User: Which surface of the bacterial thiamine biosynthesis protein ThiS does this nanobody cover?

Target: MITVLVNDVPRPADGDGTVAELLAGLAVPRRGVAVAVNGEVVRRADWPAHRLTEGDRVEVLTAAQGG

Starting nanobody: EVQLLESGGGLVQAGDSLRLSCAASGRTSSLATMGWFRQAPGKEREFVAAIVLIVDITYYADSVKGRFTISRDNAKNTVYLQMNSLKPEDTAIYYCAASRSLSRTRIPLAGSYDYWGQGTQVTVSS

Predicted starting complex, target first:
């Protein structure tokens, strides 16, 4: 089990440890979502393959946050 | 290498509208965020607006919300700032900026931007 920071909140990265698995446990919209890991954008097509590492800083941005 | 070129500045009266453009050239595929900052004489450079290029999520400084709109064209090489209901306090040099990285808390921070234009003057007379 690894722990990552999602928008500065510690969170376990259960399952296969991918961005896709992490987001499945969050209530994010289907559209208008951007993800960055340690400052680098991870495209939606890459979410299922991008594995997380202990202490990764995951940024999840949505249109509601842009305001 | 990315180069940014602003245009559209000028002298207008309070209440007028103005549209700024920022054309990006070079290795633009590496860009994650583009935005606008401004600097009035004797003041620090301040954040105005930004757009996240992959999903068009936008951010605005409180002082411009409801009056300014950031957008981009479908080719993703040009970003616009539509400035409505201009006030004398909007007078400043407006700078286009671009970043290769994305962090939601660093979007309004000038230090998080890798590339800067030369600036375009906007002057709003009362």
């Amino acid at each position: 089990m690894i722990t990552v920071l999602v928008n500065d909140v510690p969170r376990p990265a259960d399952g296969d440890g991918t961005v896709a698995e992490l987001l499945a446990g969050l209530a994010v919209p289907r559209r208008g979502v951007a993800v960055a890991v340690n400052g680098e954008v991870v495209r939606r097509a890459d979410w299922p393959a991008h594995r997380l590492t202990e202490g990764d800083r995951v940024e999840v941005l949505t249109a509601a946050q842009g305001g | 290498e990315v180069q940014l070129l602003e245009s559209g500045g000028g002298l207008v009266q309070a209440g007028d509208s103005l549209r700024l453009s920022c054309a990006a050239s070079g290795r633009t595929s590496s860009l994650a965020t583009m935005g606008w900052f401004r600097q009035a004489p004797g003041k620090e450079r301040e954040f105005v607006a930004a757009i996240v290029l992959i999903v068009d999520i936008t951010y605005y400084a409180d002082s411009v919300k409801g009056r300014f709109t950031i957008s981009r064209d479908n080719a993703k090489n040009t970003v616009y700032l539509q400035m409505n209901s201009l006030k004398p306090e909007d007078t400043a040099i407006y700078y286009c900026a671009a970043s290769r990285s994305l962090s939601r808390t660093r979007i309004p921070l000038a230090g998080s931007y890798d590339y800067w234009g030369q600036g375009t003057q906007v002057t709003v007379s009362s």

Expert: It covers a hydrophobic patch around target A34, A36, V41 and L61, bordered by acidic D8 and E59, using CDR2 and CDR3. Numbering is sequential along each chain, not an antibody scheme. All structures and outcomes here are computed, not measured.

User: What does S103H+R104Y do in the binder?

Expert: S103 grazes target E59, while R104 hydrogen-bonds to target N7, lies against L61 and forms salt bridges with D8 and E59. The modelled interface deteriorates sharply. No reliable pose emerges, plausibly because the charge pairing is lost.

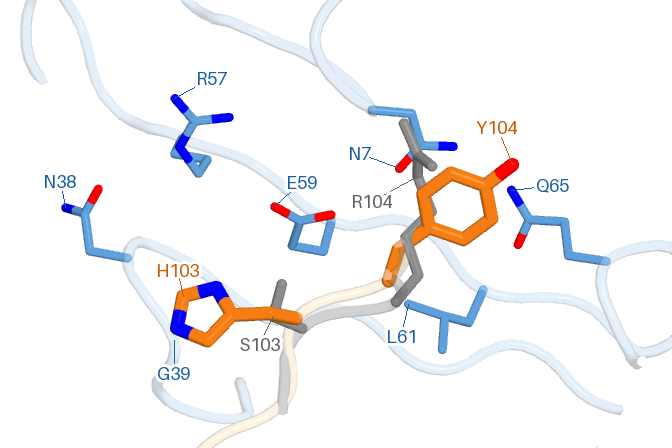
S103H+R104Y near target N7, N38 and E59, with old side chains gray, new ones orange and target residues blue. In every panel, a dashed line is a polar contact in that particular model; the text follows the consensus of the predictions, so the two can differ.

User: And S101A+T105P?

Expert: S101 rests on target G39, and T105 has no lasting contact. The pair is predicted to be very damaging. Proline may distort CDR3, but neither change is tested alone.

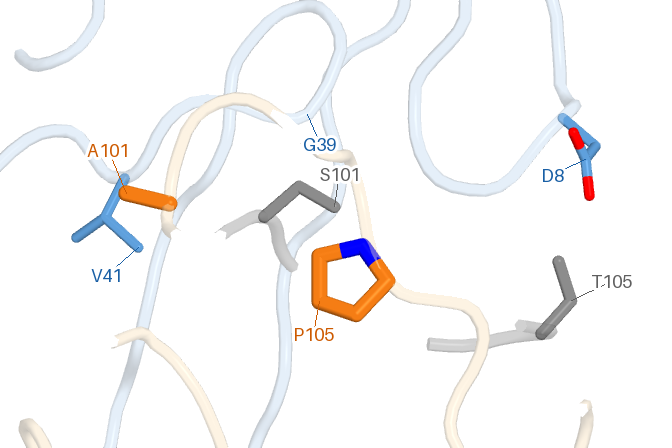
S101A+T105P overlaid on the earlier pose, near target D8, G39 and V41.

User: What about T58L+S101R?

Expert: T58 skims target G66 and G67, and S101 meets G39. This variant outperforms the start in silico and becomes the current lead. L58 stays peripheral, while R101 adds a hydrogen bond to the target N38 backbone, and binder R104 gains a backbone hydrogen bond to target E59. These bonds may help, though the credit cannot be divided.

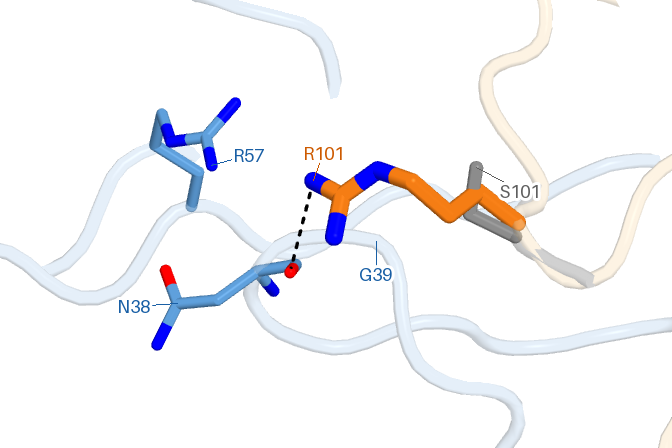
S101R beside target N38, G39 and R57.

User: How does R104L fare?

Expert: R104 engages target N7, D8, E59 and L61. Its replacement is strongly disfavored by the calculation. Leucine probably cannot substitute for a charged hydrogen-bond donor at this acidic edge.

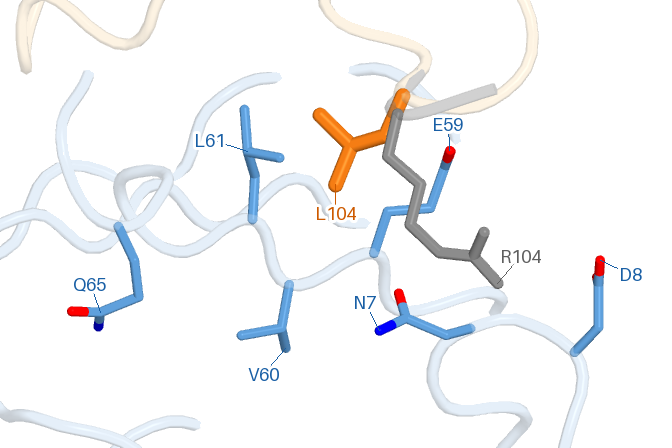
R104L near target N7, D8 and E59.

User: And S103Y+R104L?

Expert: S103 brushes target E59, beside the binder's R104 salt bridges. The variant is predicted to bind far more weakly than the current lead. Losing arginine could suffice to explain that, so the trial says little about tyrosine.

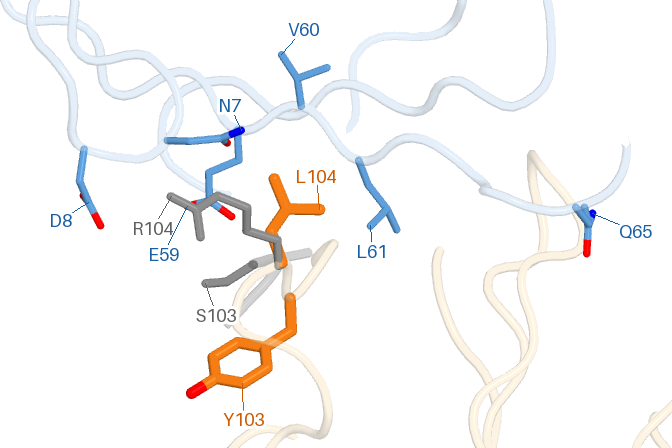
S103Y+R104L near target D8, E59 and L61.

User: In CDR2, what does I57T+Y59L do?

Expert: I57 lies across target L61, T62 and A63, and Y59 against G66. The modelled interface deteriorates badly, leaving no dependable pose. Both side chains shrink, which may cost packing.

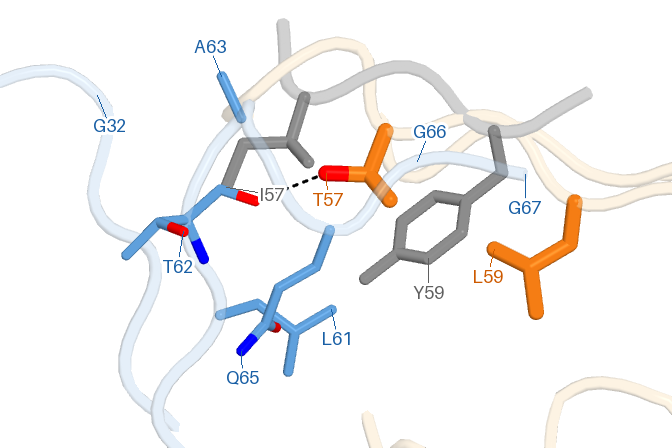
I57T+Y59L near target L61, A63 and G66.

User: What happens with V55L+S103G?

Expert: V55 fits against target G32, V33 and A34, while S103 only grazes E59. The pair underperforms greatly in silico. Leucine might crowd that spot, or glycine might loosen CDR3.

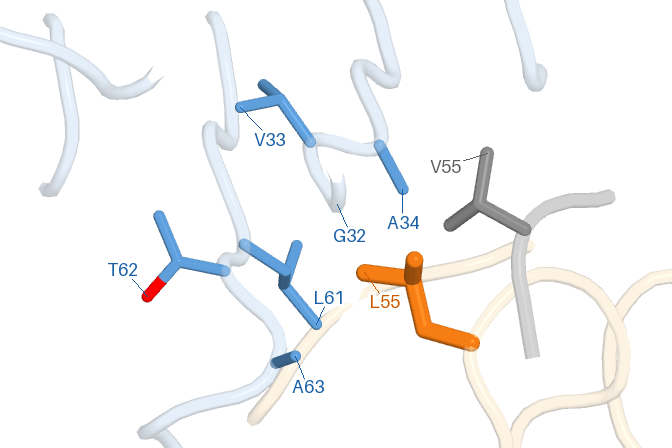
V55L beside target G32, V33 and A34.

User: And Y59S?

Expert: Y59 leans on target G66. The change is predicted to be highly damaging. Serine presumably lacks the broad face that lets a ring lie against glycine's exposed backbone.

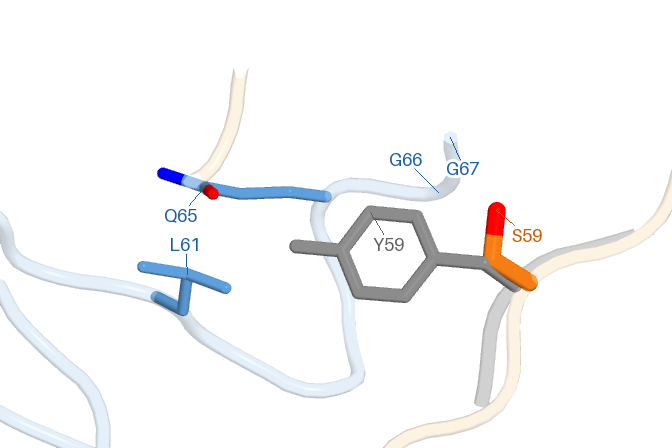
Y59S near target Q65, G66 and G67.

User: How about I57W+L58T?

Expert: I57 covers target L61 through A63, and L58 skims G66 and G67. The calculation heavily disfavors this pair. Tryptophan may be too bulky, although restoring threonine could also contribute.

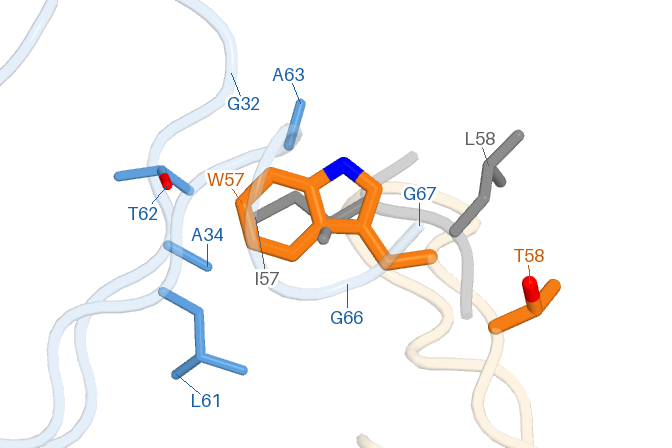
I57W+L58T near target L61, A63 and G66.

User: What does L102E+R104Y do?

Expert: L102 nestles among target A36, V41 and L61, its backbone hydrogen-bonded to that of G39. R104 pairs with target D8 and E59. Predicted binding is much weaker. Putting a charge in a hydrophobic patch and removing salt bridges are both plausible causes.

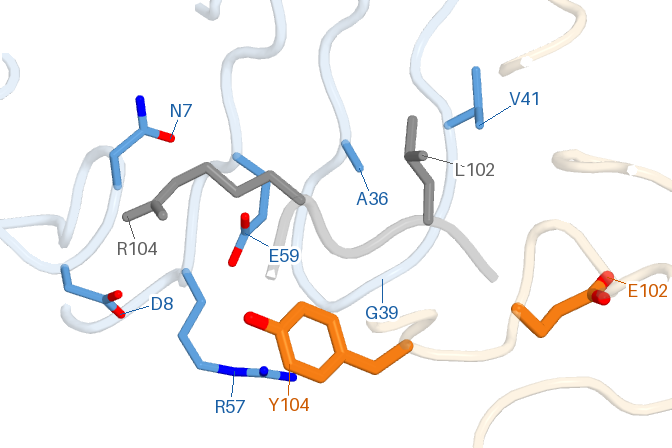
L102E+R104Y overlaid on the earlier pose, near target D8, A36, V41 and E59.

User: And S103Y alone?

Expert: S103 makes only glancing contact with target E59. The modelled interface improves, making this the current lead. Y103 hydrogen-bonds to the target N38 backbone and rests against N38, G39, R57 and E59. Its ring probably covers surface beyond serine's reach, which points to R104L as the problem in their earlier pairing.

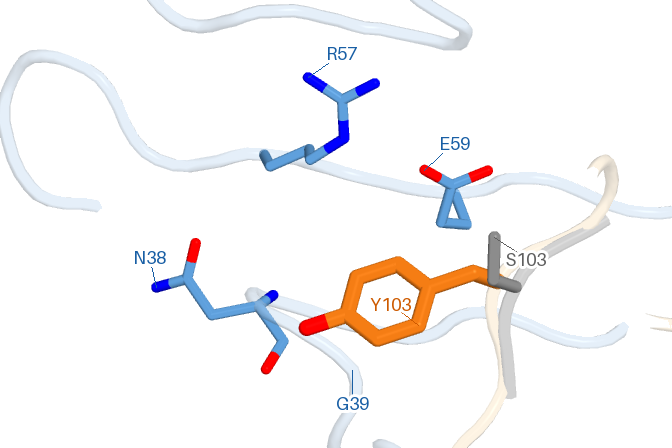
S103Y beside target N38, G39, R57 and E59.

User: What about T105R?

Expert: T105 makes no persistent contact with the target. The change is strongly disfavored by the calculation. No trustworthy pose results, and the contacts do not explain why.

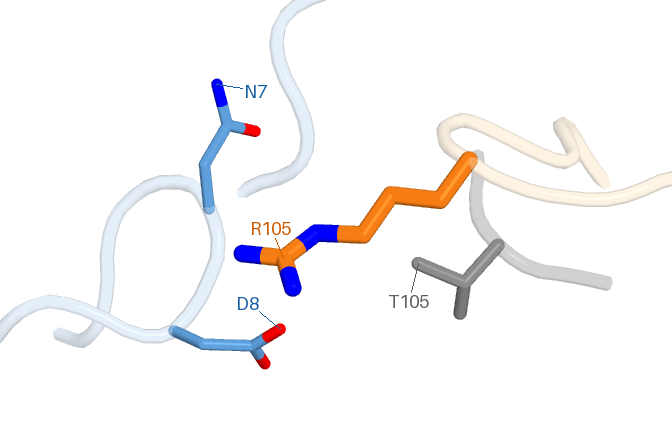
T105R near target N7 and D8.

User: How does L58T+R101S compare?

Expert: This restores the starting residues where L58 brushes target G66 and G67 and R101 rests on G39. It underperforms the current lead in silico by a wide margin. At least one of L58 and R101 apparently matters more than these modest contacts suggest.

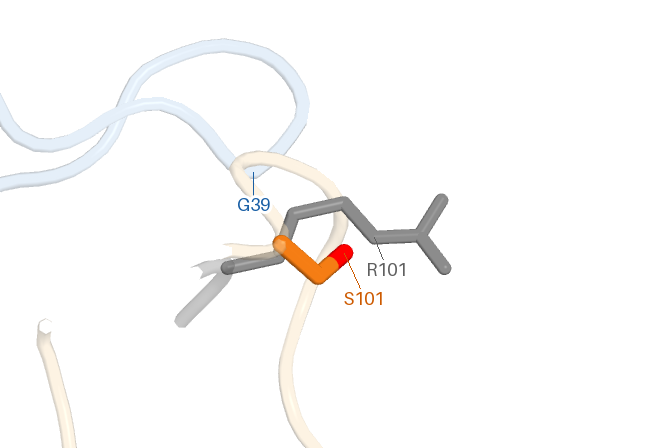
R101S overlaid on the earlier pose, beside target G39.

User: And I54L?

Expert: I54 sits against target A34, V41 and R43. The swap is predicted to be severely damaging. Since leucine has the same size and similar hydrophobicity, the fit probably depends on where the side chain branches.

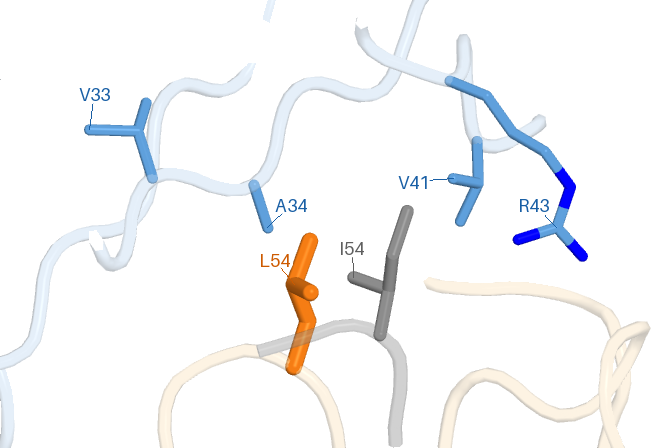
I54L near target A34, V41 and R43.

User: What does Y59Q do?

Expert: Y59 lies on target G66. The variant is predicted to bind more weakly. Q59 finds no stable contact, and binder framework residue K65 loses a hydrogen bond to the target G67 backbone. As with serine, the missing ring is the likely cause.

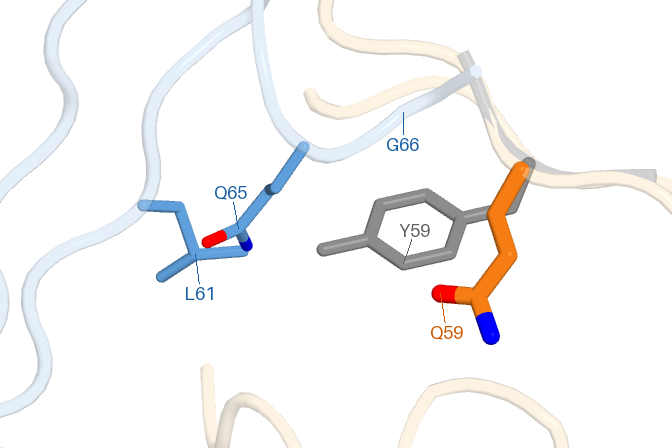
Y59Q near target L61, Q65 and G66.

User: How about S29P+I57Y?

Expert: S29, in CDR1, grazes target R43, and I57 covers L61 through A63. The modelled interface deteriorates. P29 has no lasting contact, while Y57 keeps the packing and hydrogen-bonds to the target backbone at G32 and A63. Binder V52 and R104 gain packing against target L61 and E59 respectively, but binder K65 and R104 lose their bonds to the target backbone at G67 and N7. The larger ring may shift the binder, though proline could also be responsible.

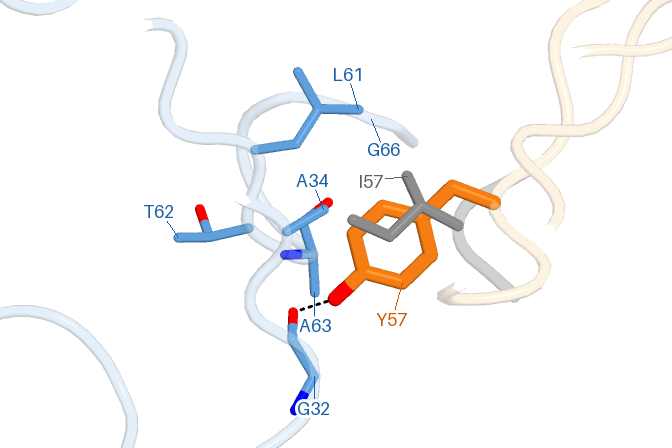
I57Y beside target G32, L61 and A63.

User: And T33V+T105R?

Expert: Neither binder threonine steadily touches the target. The combination is predicted to be advantageous and becomes the current lead. R105 forms a salt bridge with target D8, while binder V33 makes no regular contact. Because T105R alone is strongly disfavored, T33V makes the difference here, perhaps by helping position CDR3, though the contacts do not show how.

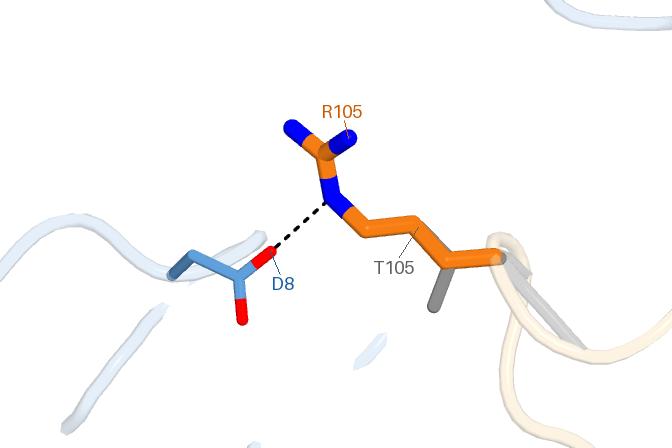
T105R beside target D8.

User: Which design is best overall?

Expert: The one carrying T33V+T58L+S101R+S103Y+T105R, which far outperforms the start in silico and has a confidently predicted interface.

Final nanobody: EVQLLESGGGLVQAGDSLRLSCAASGRTSSLAVMGWFRQAPGKEREFVAAIVLIVDILYYADSVKGRFTISRDNAKNTVYLQMNSLKPEDTAIYYCAASRRLYRRRIPLAGSYDYWGQGTQVTVSS

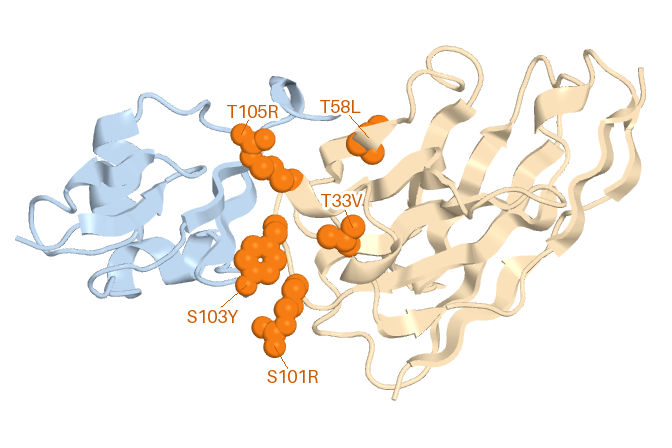
The final complex, with the target pale blue, the binder pale orange and side chains that differ from the start as orange spheres.

User: What does this target want from a binder?

Expert: The predictions favor a closely fitting hydrophobic center of binder I54, V55, I57 and L102, with aromatic Y59 against the target's terminal glycines. At the polar edge, they favor binder R104 pairing with target D8 and E59, and Y103 reaching target N38. Binder L58 and R101 are supported as a pair, and R105 only alongside V33.

They argue against replacing R104, removing the Y59 ring or even swapping I54 for leucine. Resizing binder residues 55 or 57 and placing a charge at 102 also look risky, although that evidence comes only from paired changes.